The target is DNA polymerase III subunit chi from Alteromonas.

Target sequence: MPQVVFHALSSEQQAPQRACELVADAYTKRQRCRILCATQKQAEEVDELLWQFPADRFIPHNMYGEGPASGTPVEICWQPQQIEKCHVIVNLTDELVSNPQQFLFIYDFVPADEDAKQKARLRYKHYQQAGYAMQFESVEN

Starting antibody Fv, with heavy chain (HC) and light chain (LC) each numbered sequentially: VH: QVQLQQSGAELVKPGASVKLSCKASGYTFTNHEMNWVRQRPEQGLEWIGWINPYNGETQYNEKFKGKATLTTDTSSSTAYMQLSRLTSEDSAVYFCARENFINGFDYWGQGTLVTVSA VL: DIVMTQSPATLSVTPGDRVSLSCRASQSLNKLLHWYQQKSHESPRLLIKYASKLESGIPSRFSGSGSGSDFTLSINSVEPEDVGVYYCQNTQQLPFTFGAGTKLELK

This is the structural model for those sequences.
């Protein structure tokens, strides 16, 4: 049963930057990761961001359809059908992650914007109703 | 200021039904699930269920399925709970409570006493 | 259903005492546990949310700690107005469940 973790974002935090931090941490734990973006343009932006951030580490990564035949620890996707079984999926979309059972961790975000926050609450409730192990990380402790 | 105002005490006979109300003010009603909690005399708290006013979706504690029915009227910012086929075991105080996402139930109504007596 | 076990059932204290109330869950809640105070003839009042966050307006003498399955509510200097029943609550999974409560009373 996967752990479903919702990360709160302050008004100054951006989901793509937080996603890079999360996959960098997962990489140090030798976990294979996917980042699911809403669009190919967003995936390209995340790909570029991950070269620069975290500044103190190099995280091997590629966009879907690129990279070595053996793959890299972090693959950046923008369509649900591009997602394969892995340890960690980071959801940058407004939609539920399909086939959640194929992951150990599902990371999602709660933006500060009230409309986006409402959409995140609906996703949280869906996973909770389905019986997944829920976790929340707040920056407002 | 957030406020949950519940309907007044009910005295009812076994077998009857009762519909309790919880009127919300001071916040956007559709942004928070409304929960209902039972407290029987000298006993603790029992979660009955919640309703999401945004889309009408409900979840019930299995213990209360068939007993409790949750509805809302978003135009009046009011949540309702109907209790059916009442018995003496249903005599209790019933609270409504606003869910603050993952931060628990931050505002509670004053409670409605329901007494089931022959 | 996640069973919440609170101990002790009753705690008799003197004003100024430091006290700890225990809550144990039958499964991991991560940090999705909350503490409520209910005074006589009143509605429950949220004290501590998400295991350790103090609710706005609650005195700083209250604190919460723990994660997973073992949680503690602490009062570092009990006041006479703290008399009441303290409940812990699971919101990790449905159904939401409460402990049976710890009654705090003065000697």
């Amino acid at each position: 049963m996967p752990q479903v973790v919702f990360h709160a974002l302050s008004s100054e935090q951006q989901a793509p930057q937080r996603a890079c931090e999360l996959v960098a941490d997962a990489y140090t734990k030798r976990q294979r990761c996917r980042i699911l973006c809403a669009t190919q343009k967003q995936a390209e932006e995340v790909d570029e961001l991950l070269w620069q951030f975290p500044a103190d580490r190099f995280i091997p990564h590629n966009m879907y359809g690129e990279g070595p035949a053996s793959g890299t620890p972090v693959e950046i996707c923008w369509q649900p059908q591009q997602i394969e079984k892995c340890h960690v999926i980071v959801n940058l979309t407004d939609e539920l992650v399909s086939n959640p059972q194929q992951f150990l961790f599902i990371y999602d975000f709660v933006p500060a914007d009230e409309d986006a926050k409402q959409k995140a609450r609906l996703r949280y409730k869906h996973y909770q109703q389905a019986g997944y192990a829920m976790q929340f990380e707040s920056v407002e402790n | 200021q957030v406020q949950l105002q519940q309907s007044g005490a009910e005295l009812v006979k076994p077998g009857a039904s009762v519909k309790l109300s919880c009127k919300a003010s001071g916040y956007t009603f559709t942004n928070h699930e409304m929960n209902w909690v039972r407290q029987r005399p000298e006993q603790g708290l029992e979660w009955i269920g919640w309703i999401n006013p945004y889309n009408g979706e409900t979840q019930y504690n299995e213990k209360f399925k068939g007993k409790a029915t949750l509805t809302t009227d978003t135009s009046s910012s009011t949540a309702y709970m109907q209790l059916s086929r009442l018995t003496s075991e249903d005599s209790a105080v019933y609270f409504c409570a606003r869910e603050n996402f993952i931060n628990g139930f931050d505002y509670w109504g004053q409670g409605t006493l329901v007494t089931v007596s022959a | 259903d996640i069973v919440m076990t609170q101990s002790p059932a009753t705690l008799s204290v003197t004003p100024g005492d430091r006290v700890s109330l225990s809550c144990r869950a039958s499964q991991s809640l991560n940090k999705l546990l909350h503490w409520y105070q209910q005074k006589s003839h009143e509605s429950p009042r949220l004290l501590i949310k998400y295991a350790s966050k103090l609710e706005s307006g609650i005195p700083s003498r209250f604190s919460g700690s723990g994660s997973g399955s073992d949680f503690t509510l602490s009062i570092n200097s009990v006041e006479p107005e703290d008399v009441g029943v303290y409940y812990c609550q699971n919101t990790q999974q449905l159904p939401f469940t409460f402990g049976a409560g710890t009654k705090l009373e003065l000697k």

Every structure and effect on binding described here is a computed prediction rather than a measurement.

## Round 1: LC Asn30 and Leu94

Serine goes in place of LC Asn30, and asparagine in place of LC Leu94. Asn30, in CDR-L1, hydrogen-bonds to the target's Gln3 and Met134 backbone and lies against Gln135. Leu94, in CDR-L3, rests on target Gln129.

The predicted result for the pair is a large setback. The variant cannot be placed reliably on the target, so its contacts are unknown. Shortening a hydrogen-bonding side chain or making a hydrophobic one polar could each be responsible. The starting design remains the parent.

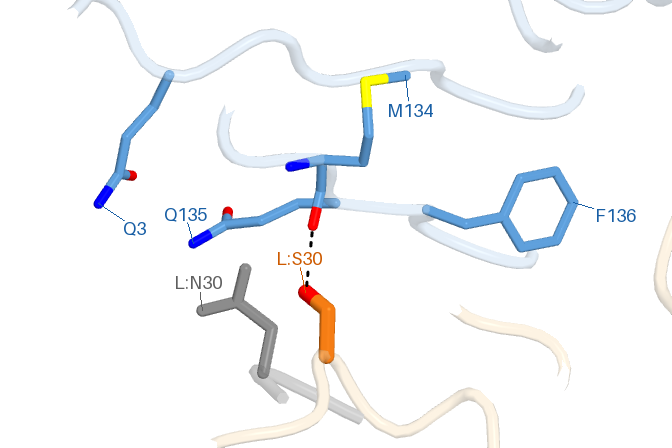
Serine in place of LC Asn30, near target Gln3, Met134, Gln135 and Phe136, with the old side chain gray, the new one orange and target residues blue. Here and below, any dashes link polar atoms that lie close in one sampled model; the discussion ignores those that don't recur across predictions.

## Round 2: HC Glu57

This round puts asparagine in place of HC Glu57, a CDR-H2 residue that hydrogen-bonds to Gln129 on a target helix.

The resulting antibody is predicted to be a tighter binder than the parent. Asn57 keeps the bond, the neighboring HC Thr58 backbone also engages Gln129, and HC Glu33 gains a salt bridge with target Arg121. A shorter, neutral side chain may let the loop settle closer. This variant becomes the parent.

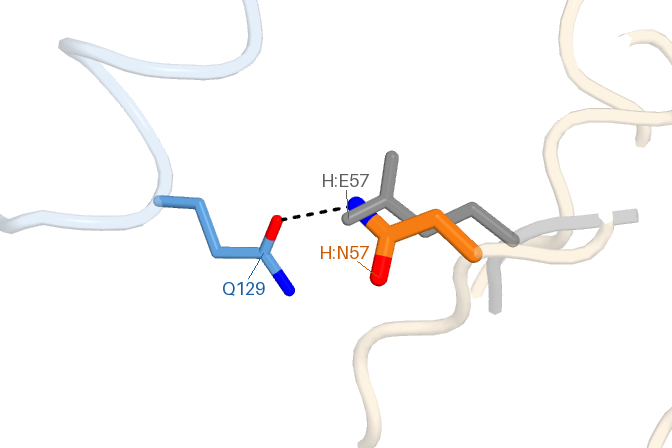
Asparagine in place of HC Glu57, beside target Gln129.

## Round 3: LC Tyr50

Next comes serine in place of LC Tyr50. This CDR-L2 tyrosine leans against target Phe136 and hydrogen-bonds to its backbone.

The variant should bind about as well as the parent. Ser50 makes no lasting contact with the target, which suggests that the tyrosine's interactions are dispensable. The parent is unchanged.

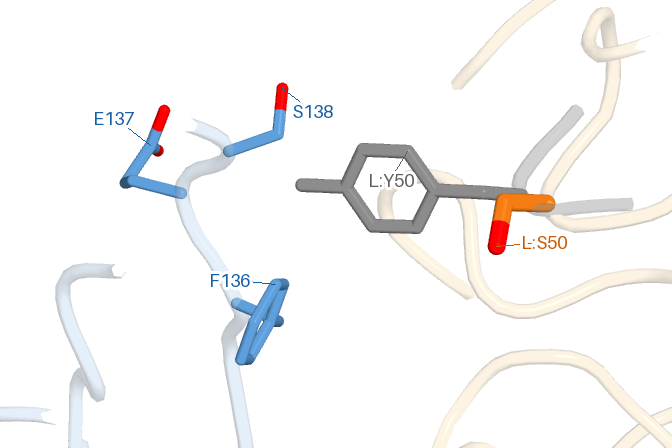
Serine in place of LC Tyr50, near target Phe136, Glu137 and Ser138.

## Round 4: LC Leu32

The mutation is lysine in place of LC Leu32, which sits in CDR-L1 against Met134 on a target strand.

The variant is predicted to engage the target far less strongly than the parent, and no dependable bound structure emerges. A plausible reason is that lysine brings a charge to a nonpolar contact, where shedding its water is costly. Leu32 stays.

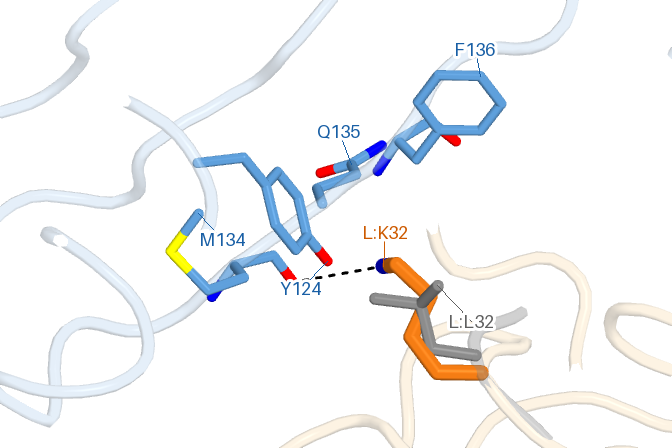
Lysine in place of LC Leu32, near target Tyr124, Met134, Gln135 and Phe136.

## Round 5: HC Asn31 and Tyr54

Glutamine goes in place of both HC Asn31 and HC Tyr54. Asn31, in CDR-H1, touches target Gln118 and bonds through its own backbone to target Arg121. Tyr54, in CDR-H2, covers target Leu122.

Here the two mutations keep predicted binding steady. Gln31 preserves its predecessor's contacts, as is natural for a backbone bond, while Gln54 only grazes the target's Arg121 and Leu122. The aromatic ring seems to contribute little, although the mutations could offset each other. Neither is kept.

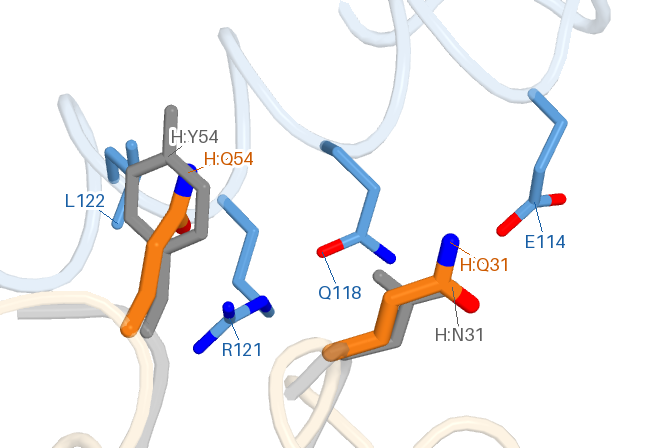
Glutamines in place of HC Asn31 and Tyr54, near target Glu114, Gln118, Arg121 and Leu122.

## Round 6: HC Asn103 and LC Phe96

This round combines phenylalanine in place of HC Asn103 with tyrosine in place of LC Phe96. Asn103, in CDR-H3, has no consistent target contact, and Phe96, in CDR-L3, lies against target Gln128.

In summary, the change is predicted to be neutral. Phe103 also stays clear of the target, while the Tyr96 hydroxyl bonds to target Lys125. The LC Gln92 backbone gains a bond to target Gln128, but HC Gln59 loses its contact with target Gln129. Gains and losses may cancel, and the parent stands.

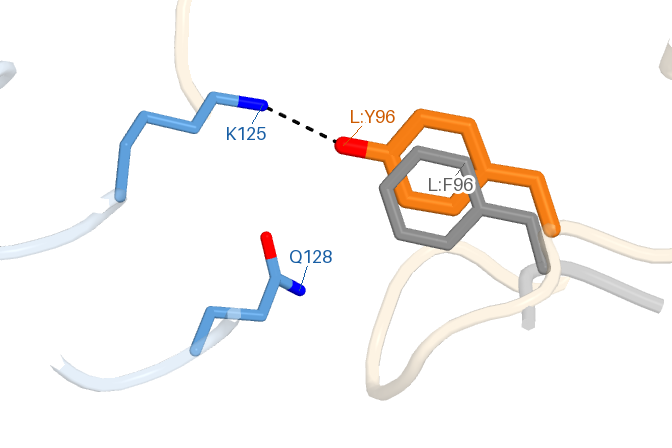
Tyrosine in place of LC Phe96, beside target Lys125 and Gln128.

## Round 7: HC Phe101

The mutation is leucine in place of HC Phe101. This CDR-H3 ring nestles among the target's Val110, Arg121, Tyr124 and Phe136, where helix meets strands.

The resulting antibody is predicted to be a looser binder than the parent. Leu101 holds on to Tyr124 alone, and HC Asn31 loses contact with target Gln118. Leucine is hydrophobic too, but probably lacks the reach and flat face to fill this site. Phe101 stays.

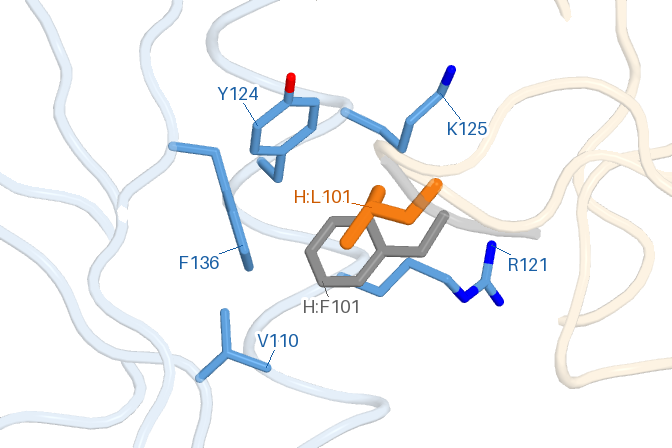
Leucine in place of HC Phe101, among target Val110, Arg121, Tyr124, Lys125 and Phe136.

## Round 8: HC Glu33

Aspartate goes in place of HC Glu33, a CDR-H1 residue that forms a salt bridge with target Arg121 and lies along target Lys125.

This variant should bind about as tightly as the parent. Asp33 forms salt bridges with both basic residues, while HC Asn31 slips away from target Gln118. The negative charge seems to matter more than side-chain length. The parent is retained.

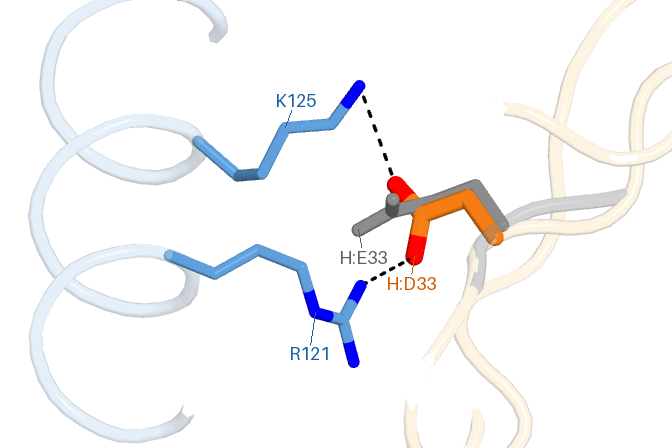
Aspartate in place of HC Glu33, beside target Arg121 and Lys125.

## Round 9: LC Asn30

Serine in place of LC Asn30 is now tested alone. In the parent, Asn30 bonds to the target's Met134 backbone and touches Gln135.

The variant is expected to engage the target about as strongly as the parent. Ser30 keeps the Gln135 contact without the hydrogen bond, and HC Phe101 loses touch with target Phe136. This tolerance points to asparagine in place of LC Leu94, or the combination, as the trouble in round 1, although the parent has since changed. Asn30 stays.

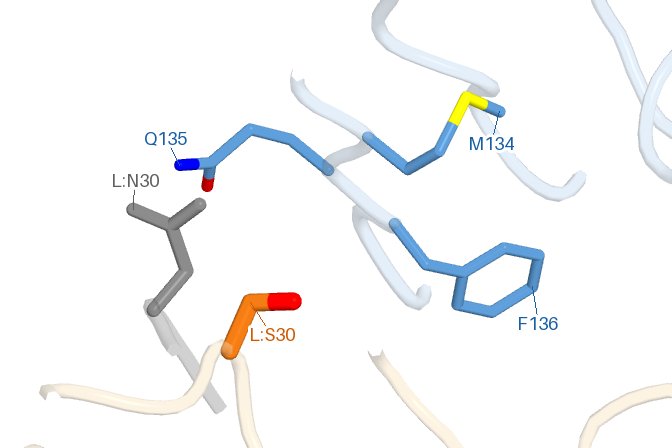
Serine in place of LC Asn30, near target Met134, Gln135 and Phe136.

## Round 10: LC Tyr50

Phenylalanine in place of LC Tyr50 removes the hydroxyl that bonds to the backbone of target Phe136, the residue against which the ring rests.

Here the mutation leaves predicted binding about level. Phe50 still contacts target Phe136, though HC Phe101 no longer does. Together with the serine result, this suggests that neither hydroxyl nor ring is essential. The parent is unchanged.

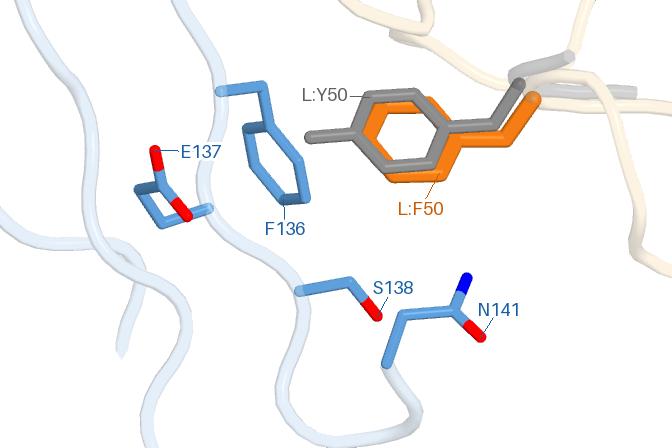
Phenylalanine in place of LC Tyr50, near target Phe136, Glu137, Ser138 and Asn141.

## Round 11: HC Ile102

This round puts proline in place of HC Ile102, which sits in CDR-H3 against the target's aromatic Tyr124 and Phe136.

The predicted outcome is an improvement. Pro102 touches both rings. HC Asn31 gains a hydrogen bond to target Glu114 and HC Glu33 lies closer along target Arg121, while HC Phe101 gives up Phe136. Proline may stiffen the loop in a favorable shape while still offering a nonpolar surface. This variant becomes the parent.

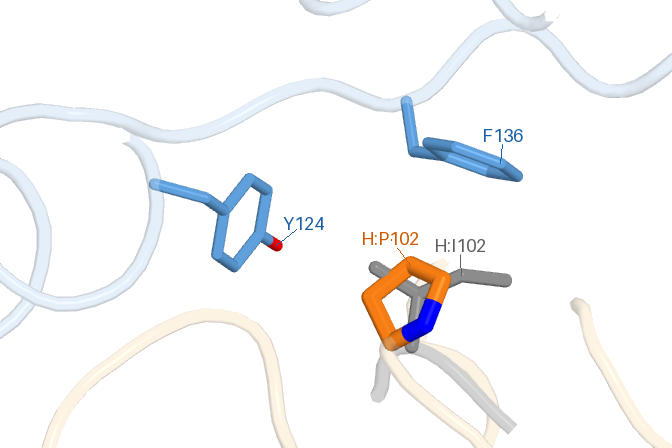
Proline in place of HC Ile102, beside target Tyr124 and Phe136.

## Round 12: HC Pro102

Glycine in place of HC Pro102 removes the ring that meets target Tyr124 and Phe136.

The resulting antibody is predicted to bind more loosely than the parent. Gly102 merely brushes Tyr124. HC Phe101 picks up target Ala120 and Phe136, and LC Asn30 bonds to target Gln3, but LC Lys53, Thr91 and Gln92 lose hydrogen bonds to target Ser138, Gln128 and Met134, respectively. Lost nonpolar surface and a more flexible loop are both likely costs. Pro102 stays.

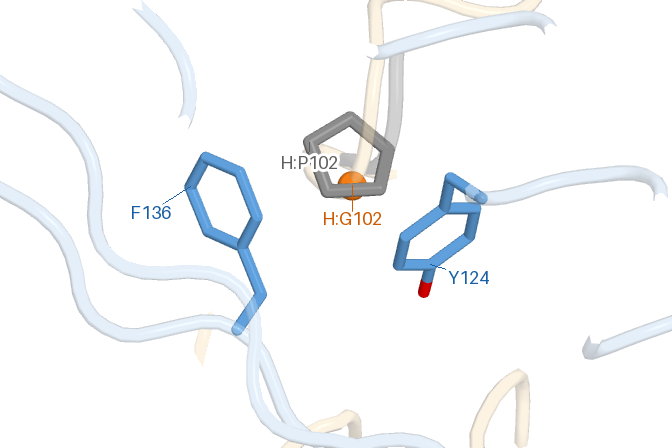
Glycine in place of HC Pro102, near target Tyr124 and Phe136.

## Round 13: HC Glu99 and LC Gln93

Glutamine goes in place of HC Glu99, and leucine in place of LC Gln93. Glu99, in CDR-H3, forms a salt bridge with target Lys125, while Gln93, in CDR-L3, only skims target Gln128.

The variant should bind more tightly than the parent. Gln99 hydrogen-bonds to Lys125, which also gains a salt bridge from HC Glu33 and contact with HC Phe101. Leu93 remains peripheral, and LC Asn30 gains a bond to the target's Phe136 backbone. Neutralizing position 99 may free the lysine to pair with Glu33, but neither mutation is tested alone. Both enter the parent.

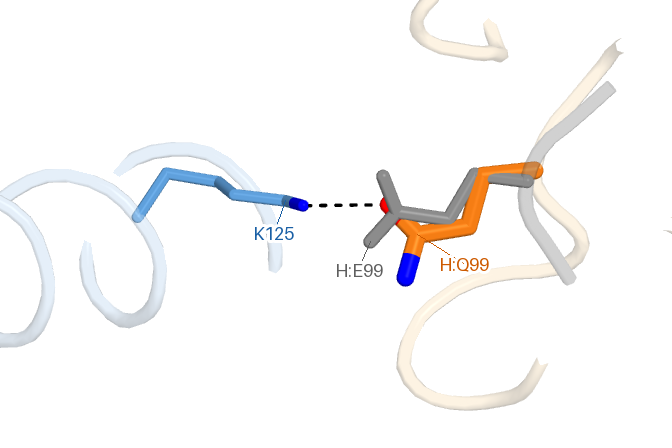
Glutamine in place of HC Glu99, beside target Lys125.

## Round 14: HC Glu33

Aspartate in place of HC Glu33 is tried on the new parent, where the glutamate lies against target Arg121 and Lys125 and forms salt bridges with both.

The variant is predicted to engage the target about as strongly as the parent. Asp33 keeps both bridges with less side-chain contact, again suggesting that either acid serves. Glu33 stays.

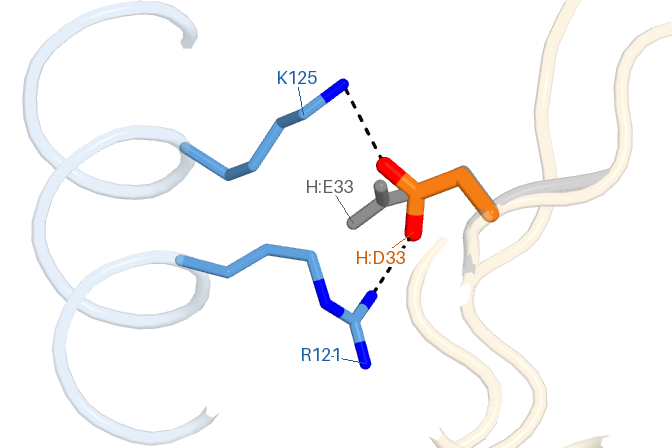
Aspartate in place of HC Glu33, beside target Arg121 and Lys125.

## The final design

The best design is the round 13 variant, carrying HC Asn57, Gln99 and Pro102 and LC Leu93. It is predicted to bind far better than the starting antibody, through a confidently modelled interface.

Final sequence: VH: QVQLQQSGAELVKPGASVKLSCKASGYTFTNHEMNWVRQRPEQGLEWIGWINPYNGNTQYNEKFKGKATLTTDTSSSTAYMQLSRLTSEDSAVYFCARQNFPNGFDYWGQGTLVTVSA VL: DIVMTQSPATLSVTPGDRVSLSCRASQSLNKLLHWYQQKSHESPRLLIKYASKLESGIPSRFSGSGSGSDFTLSINSVEPEDVGVYYCQNTQLLPFTFGAGTKLELK

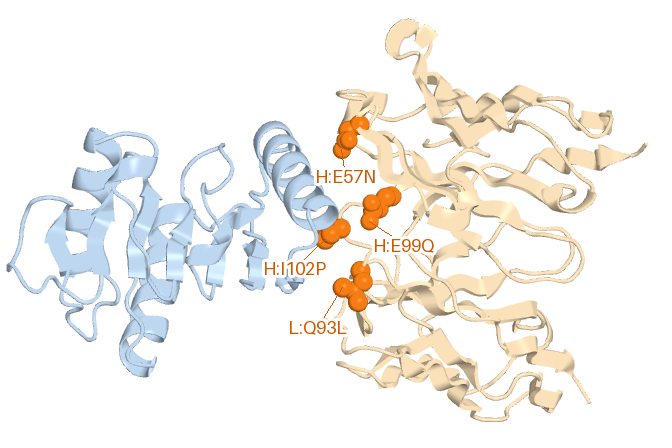
The final complex, with the target pale blue, the binder pale orange and side chains that differ from the start as orange spheres.

## What the target wants

The predictions favor nonpolar side chains around the target's Val110, Tyr124, Met134 and Phe136: an aromatic ring at HC 101, proline at HC 102 and leucine at LC 32. Target Arg121 and Lys125 suit an acid of either length at HC 33, while a neutral amide at HC 99 works alongside LC Leu93. Target Gln128 and Gln129 suit neutral hydrogen-bonding partners, including HC Asn57 and nearby backbone groups, and probably a leucine at LC 94.

LC 30 and 50 appear tolerant, as do HC 31 and 54 when changed together. The predictions argue against lysine at LC 32, leucine at HC 101, glycine at HC 102, and pairing LC Ser30 with Asn94.